Side-chain swaps in a minibinder against an actinomycete acetyltransferase

The surface this binder covers on its target, an acetyltransferase from Actinomycetes, runs from a partly charged helix across a largely nonpolar patch of strands to the surrounding loops. The 94-residue binder meets it mainly with its last helix, its tail and its first strand. All structures and outcomes here come from computed models of the complex, not from measurements.

Target sequence: MEHVIRRVRAEEWARARDLRLAALQDPLAPIAFYESYEQALGQPDSFWQERTSSAAAGVDVVQFVAEAPDGRWDGTVSVLVEPKGSARIGKPAPVDQTHVVGVFVRAEARGSGLAAELFRAALDWSWALDEPRVDRVRLLFHEDNERAAGLYRKVGFVPSDDTAPVPEDPPAREYEIRR

Starting binder sequence: MSSRARILSVEVDIDPEKKTVRIKLRFEYEGGIVEAEVIIKSEKVEEYAKMPRKISVVFDLNRDEIVDKVSEKTGIDKEFLRKALMILSFETDL

Predicted complex (target, then binder):
Amino acid sequence: MEHVIRRVRAEEWARARDLRLAALQDPLAPIAFYESYEQALGQPDSFWQERTSSAAAGVDVVQFVAEAPDGRWDGTVSVLVEPKGSARIGKPAPVDQTHVVGVFVRAEARGSGLAAELFRAALDWSWALDEPRVDRVRLLFHEDNERAAGLYRKVGFVPSDDTAPVPEDPPAREYEIRR
Amino acid sequence: MSSRARILSVEVDIDPEKKTVRIKLRFEYEGGIVEAEVIIKSEKVEEYAKMPRKISVVFDLNRDEIVDKVSEKTGIDKEFLRKALMILSFETDL
């Protein structure tokens, strides 16, 4: 069975909401996401519509989904654009870069290489950007998430030179891939 | 598409004594850089101080009020601001 990895469409906001809610209920959610299920569940439809429309546009953020042949969504990844000098998450970006967030694969689809396929889509999108042309892709993860660290290394990420915790995300660690 | 806003930086200063959150935004708008500073009063200040990624969580929980206040200070359309600030919602994830 082979998934199609594709960008989410704006009209798919209800499915995107449901997938995120499923991610927030996963047993690993407390060390993978900072938002709680209850906080997300309380958001109105307009929030999800706007969030999904932004991710579909692929300007400052993009979201990919892994769609099974039967149409089920088994995973997702999002990519954020961080221009050089921007400081939304932690230290100022040293170069124009992207930041991979929100990686989730449903429990029943794990072990199939799907996470690696999602990362490939995220990296391909990042390297194809022109405004700005990015030289670095980074991610953060909770230091207790050892399984994630192993996956990121297999995908090609390495620890950043400066591994100090991000001021808003202790105890998160940062890995990177440079062009 | 000629008009876009791109968030360059966000600073959040939480003051438990005053029960306030001060938010300073820098973003690109119509070829220039706009800075806006707004204050949110909240009984949840100590809860916010304990959250990792408090910037993004504060935005998600107070989105309408932040958009209203930024629009009031800058004259920028609320719908445009709401879309521009949506990227911060994705920053609650690792």

Each mutant is made from, and compared with, the best design so far.

Ser89, in the binder's last helix, touches target Phe47 and hydrogen-bonds to target Arg51. What does Ser89Val do? The ranking hardly moves, and serine stays. Valine keeps the Phe47 contact but has no hydroxyl for Arg51, which suggests that this hydrogen bond is dispensable.

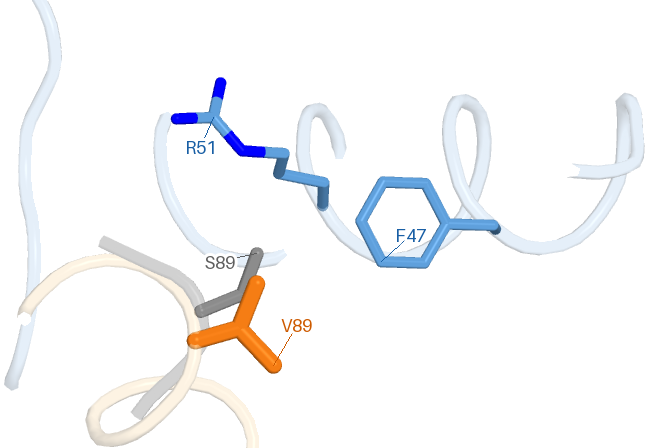
Ser89Val beside target Phe47 and Arg51, with the old side chain gray, the new one orange and target residues blue. These views use one predicted model apiece and draw its polar contacts as dashes; some don't hold up in repeat predictions, and the text doesn't count them.

Arg63, in the binder's third helix, forms a salt bridge with target Glu50. How does Arg63Asn fare? It is a far poorer predicted binder and is dropped. The mutant cannot be placed reliably on the target, so its contacts are unknown. A short, neutral amide probably cannot replace arginine's reach and charge.

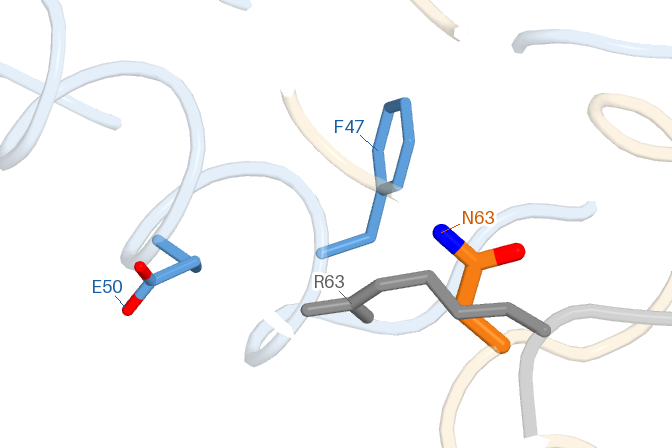
Arg63Asn with target Phe47 and Glu50.

Phe90, in the binder's last helix, nestles among target Arg51, Ala55, Val61, Ser78 and Leu80. What follows from Phe90Leu? The predicted effect is strongly negative, so phenylalanine remains. No dependable model of the complex emerges. Leucine is also hydrophobic, but it may be too small to fill a pocket that suits a broad, flat ring.

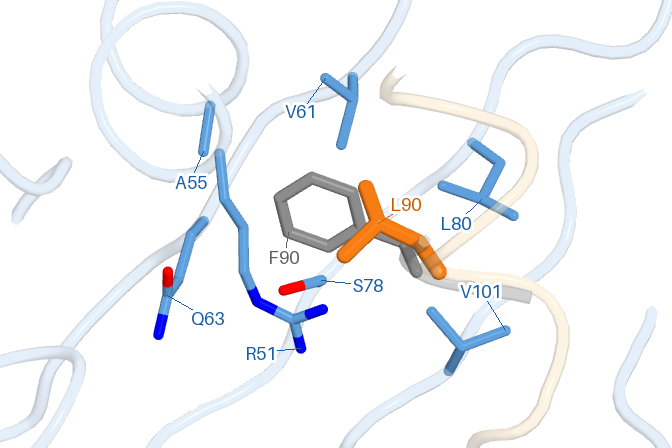
Phe90Leu among target Arg51, Ala55, Val61, Ser78 and Leu80.

Binder Ala5, in the opening loop, grazes target Asp60, while Ile7, in the binder's first strand, rests against target Arg88 and makes a backbone hydrogen bond with it. What happens with Ala5Leu and Ile7Asn together? The mutant ranks about the same, and neither swap is kept. Leu5 gains a backbone hydrogen bond with target Asp60, but Asn7 only skims target residues 84 to 86, and binder Arg6 loses its salt bridge. Gains and losses may cancel.

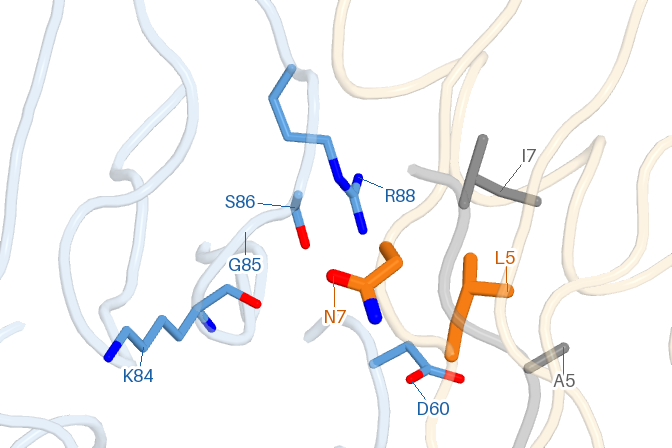
Ala5Leu and Ile7Asn, with the old binder overlaid on the new pose, near target Asp60, Lys84, Gly85, Ser86 and Arg88.

The binder's terminal Leu94 touches target Ala32, Tyr34, Leu140, Phe141 and His142, and its backbone bonds to target Ala32 and Gly102. What if Leu94Phe is paired with Phe90Pro in the pocket by target Val61? The pair ranks far lower and is discarded. Its placement is too uncertain to read contacts from. Proline removes the aromatic ring and tends to disrupt helices, making it the likelier cause, though this mutant does not separate the swaps.

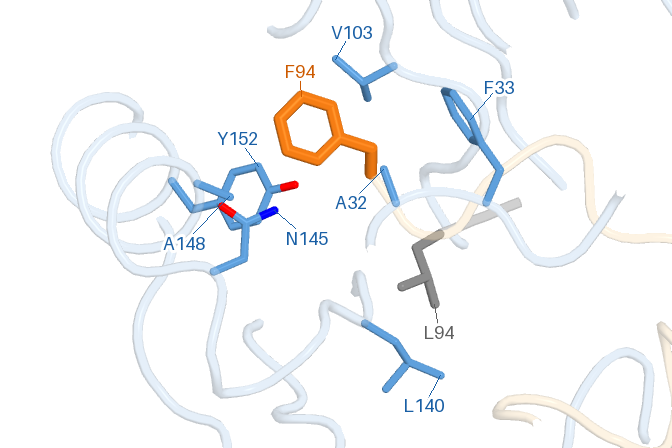
Leu94Phe with target Ala32, Phe33, Val103 and Leu140.

Arg4, in the binder's opening loop, leans on target Val59. How does Arg4Lys compare? The predicted effect is neutral, and arginine is retained. Lysine leaves Val59 and just brushes target Glu131, so the original contact seems to contribute little.

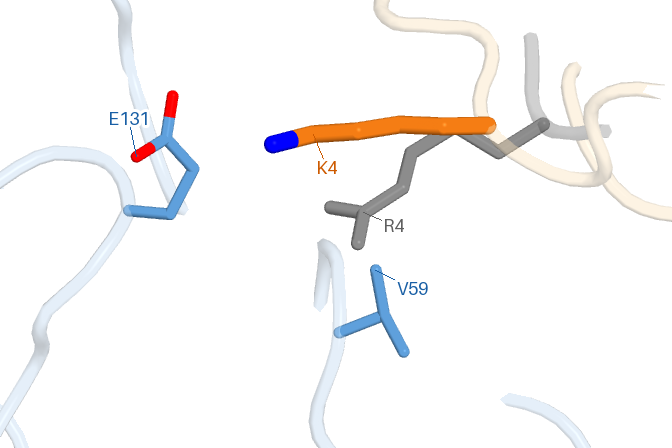
Arg4Lys near target Val59 and Glu131.

Met86, in the binder's last helix, lies against target Phe47, Glu50, Arg51 and Ser54. In the tail, binder Glu91 touches target Leu80, Arg88 and Ile89, forming a salt bridge with Arg88 but sitting near the like charge of target Glu82. What comes of Met86Ile with Glu91Asn? This is a better predicted binder, and it becomes the best design so far. Ile86 keeps the methionine's partners except Ser54, while Asn91 keeps only Ile89. Relief of charge repulsion or a less flexible side chain at 86 could explain the gain, but neither swap can be credited alone. Binder Arg63 also loses its salt bridge, so that bridge may not fully explain the cost of Arg63Asn.

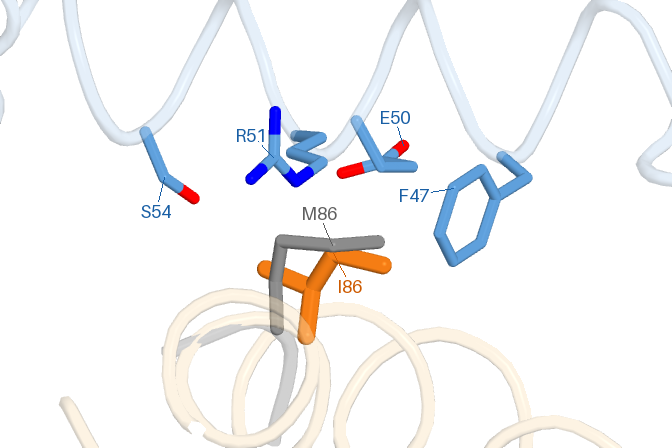
Met86Ile against target Phe47, Glu50, Arg51 and Ser54.

Lys83, in the binder's last helix, scarcely reaches target Ser54, and binder Leu94 now touches target Tyr34, Phe141, His142 and Ala172. Where does Lys83Arg plus Leu94Phe rank? It comes out about level and is set aside. Arg83 finds no lasting partner, while Phe94 spreads over target Ile31, Ala32, Tyr34 and residues 140 to 142. The larger ring appears to be tolerated, which further implicates proline in the earlier pairing.

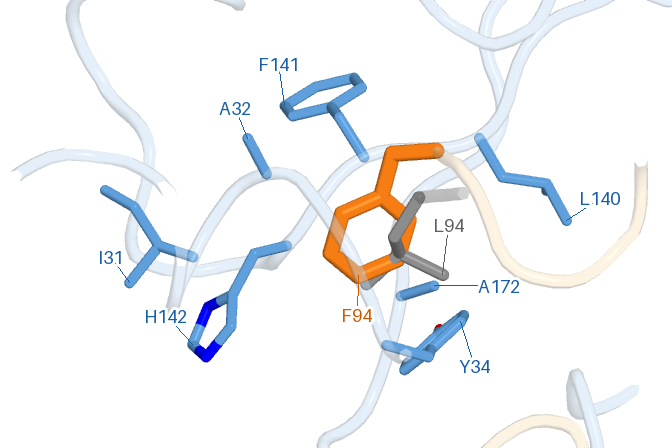
Leu94Phe among target Ile31, Ala32, Tyr34, Leu140, Phe141 and His142.

Pro52, in a binder loop, contacts target Tyr34, Asp169 and Pro170. What is expected of Pro52Val? It makes little predicted difference, so proline stays. Valine holds on to Pro170 alone, suggesting that the other contacts at this edge carry little weight.

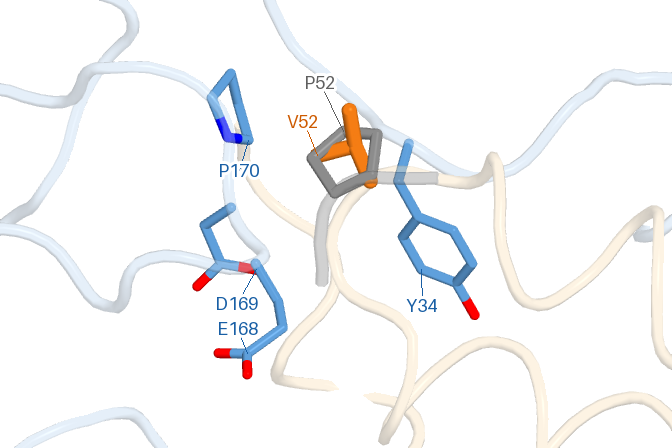
Pro52Val with target Tyr34, Glu168, Asp169 and Pro170.

Asn91, in the binder's tail, touches only target Ile89. What does Asn91Leu bring? The swap is expected to help, and it joins the best design so far. Leucine contacts target Leu80 and Arg88 as well as Ile89, and binder Arg63 regains its salt bridge with target Glu50. A nonpolar side chain probably suits this patch of aliphatic groups, including the arginine's stem, better than an amide or an acid.

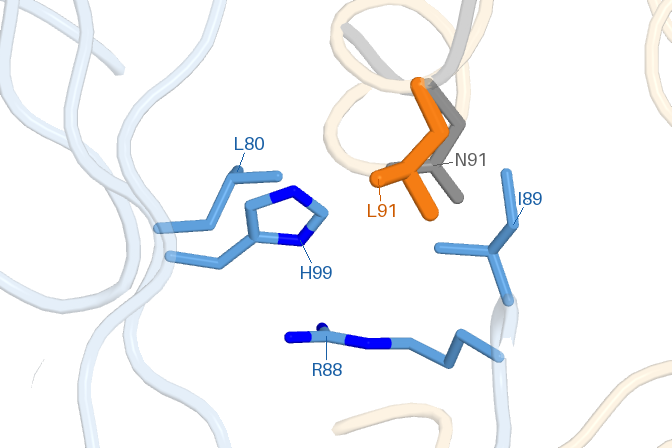
Asn91Leu beside target Leu80, Arg88, Ile89 and His99.

Binder Ile7 rests on target Arg88, and Thr92, in the binder's tail, hydrogen-bonds to target Arg20 and Glu35. How do Ile7Val and Thr92Ile do together? The ranking is essentially unchanged, and both are left behind. Val7 makes a backbone hydrogen bond with Arg88, and Ile92 makes one with Arg20. Such bonds need no particular side chain, which may explain the tolerance.

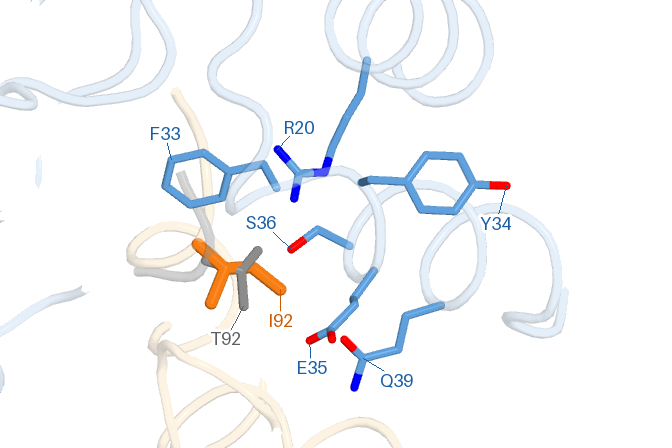
Thr92Ile near target Arg20, Phe33, Tyr34 and Glu35.

Ser9, in the binder's first strand, sits against target Ala87. What is the effect of Ser9Asp? It is expected neither to help nor to hurt, and serine is kept. Aspartate hydrogen-bonds to the Ala87 backbone, perhaps gaining only enough to repay the cost of drawing a charge away from water.

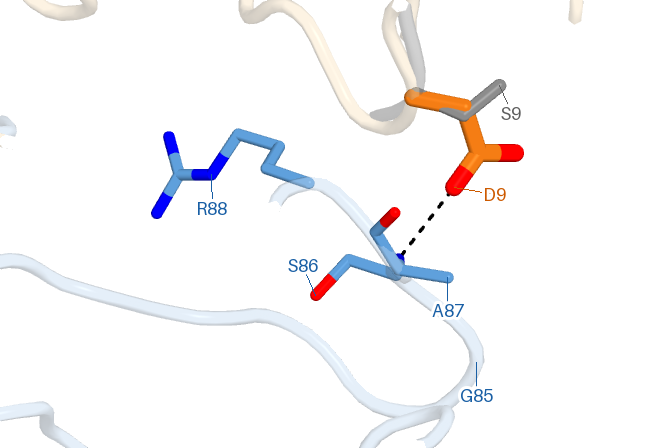
Ser9Asp alongside target Gly85, Ser86, Ala87 and Arg88.

Binder Arg4 now has a salt bridge with target Asp60 as well as its contact with target Val59. How does Arg4Asn turn out? The mutant roughly ties with the best design so far and is not adopted. Asparagine makes no persistent contact with the target, so even with its salt bridge this loop position seems to matter little.

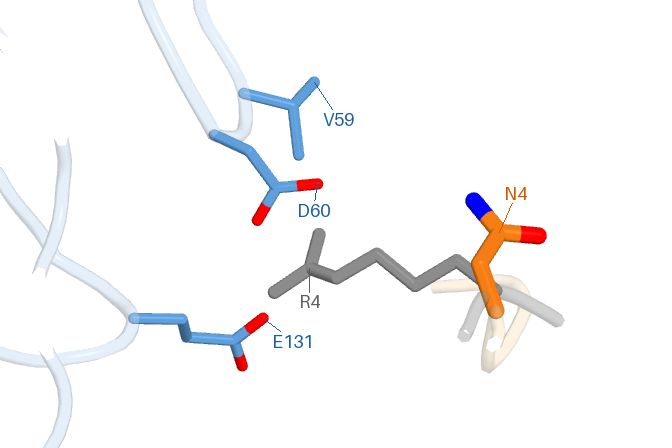
Arg4Asn with target Val59, Asp60 and Glu131.

Arg6, in the binder's first strand, also forms a salt bridge with target Asp60, and it touches target Pro83. What about Arg6Lys? The predicted effect is negative, and arginine stays. Lysine keeps the Pro83 contact but loses the bridge, and binder Arg63 and Arg82 lose theirs with target Glu50. Charge alone appears insufficient here: arginine's longer reach and forked tip probably engage the aspartate better.

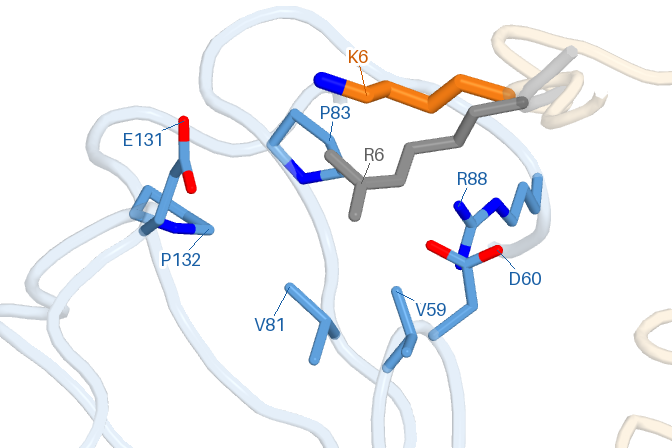
Arg6Lys near target Asp60, Val81, Pro83 and Arg88.

Phe59, in the binder's second helix, touches target Phe47 and makes a backbone hydrogen bond with target Gln43, while binder Leu94 lies against target Tyr34 and residues 140 to 142. What results from Phe59Met with Leu94Arg? There is no clear change in rank, and neither is carried forward. Met59 has no stable partner. Arg94 contacts target Ala32, Phe33, Tyr34 and His142 and bonds to Ala32 backbone to backbone, so its long stem may stand in for leucine.

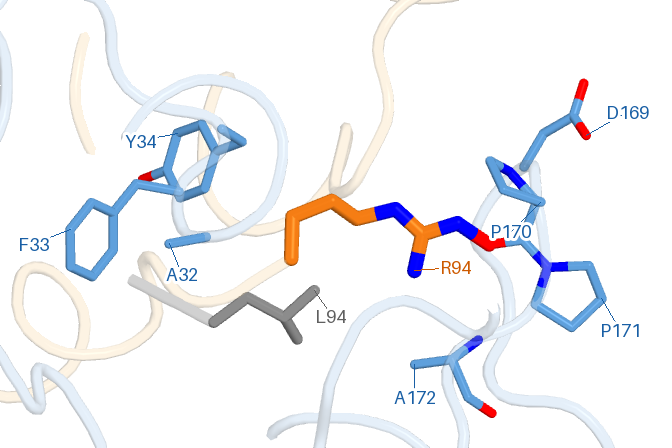
Leu94Arg with target Ala32, Phe33, Tyr34 and Asp169.

Ile87, in the binder's last helix, meets target Asp60 and Val61, and binder Arg4 engages target Val59 and Asp60. How does Arg4Tyr with Ile87Leu compare? It is a poorer predicted binder and is dropped. Tyr4 keeps Val59 without the salt bridge, Leu87 adds target Leu80, and binder Ser89 loses a backbone hydrogen bond with target Arg51. These contacts do not clearly explain the decline. The earlier tolerance at position 4 casts suspicion on Leu87, but tyrosine's bulk could also be responsible.

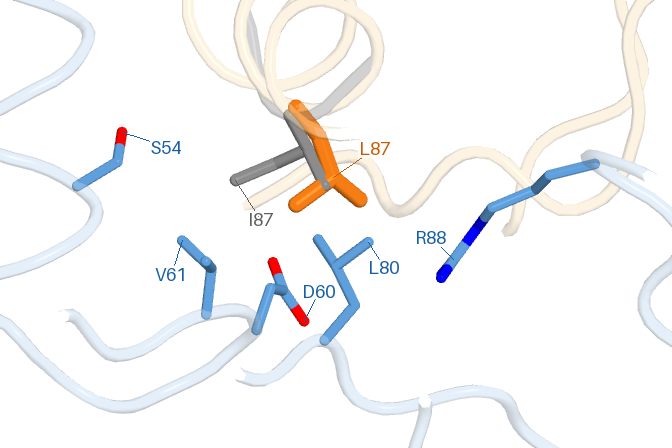
Ile87Leu beside target Ser54, Asp60, Val61 and Leu80.

Binder Phe59 still touches target Phe47 and has its backbone bond with target Gln43. What does Phe59Asn do? The mutant ranks higher and becomes the best design so far. Asparagine retains the Gln43 bond and gives up Phe47, so the contacts offer no obvious reason. A small polar group may suit this edge of the interface better than phenylalanine or methionine.

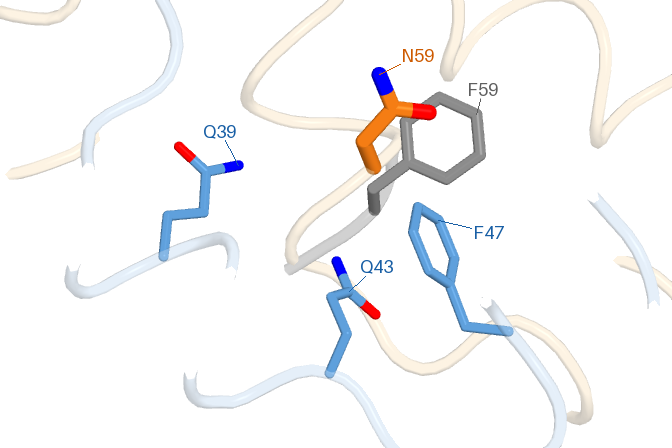
Phe59Asn with target Gln39, Gln43 and Phe47.

The best design overall differs from the start by Phe59Asn, Met86Ile and Glu91Leu, the last by way of asparagine. It is a far better predicted binder than the starting design, and its interface is modelled with confidence.

Final binder sequence: MSSRARILSVEVDIDPEKKTVRIKLRFEYEGGIVEAEVIIKSEKVEEYAKMPRKISVVNDLNRDEIVDKVSEKTGIDKEFLRKALIILSFLTDL

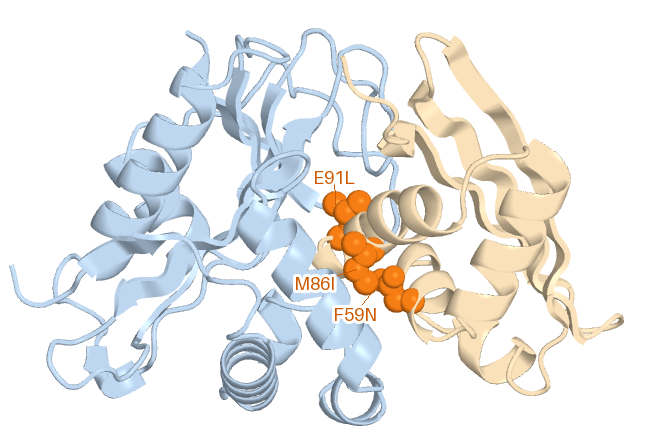
The whole final complex, with the target pale blue, the binder pale orange and the side chains that differ from the start shown as orange spheres.

The predictions favor a binder that centres its interface on nonpolar side chains in the last helix and tail. They favor Phe90 in the pocket formed by target Arg51, Ala55, Val61, Ser78 and Leu80, with leucine rather than a polar residue at binder position 91, against target Leu80 and Arg88. Isoleucine suits binder positions 86 and 87, although the evidence for each comes from paired swaps. Around this core they favor binder Arg6 and Arg63, facing target Asp60 and Glu50 respectively, and a small polar asparagine at binder position 59.

Backbone hydrogen bonds tie the binder's first strand to target Ala87 and Arg88, and its tail to target Ala32 and Tyr34. Binder positions 5, 7, 9, 52, 83, 89, 92 and 94 each accept a different side chain with little predicted effect, and position 4 accepts lysine or asparagine. The changes to avoid in the binder, on these predictions, are leucine at 90, asparagine at 63, lysine at 6, and the pairings of Phe90Pro with Leu94Phe and Arg4Tyr with Ile87Leu.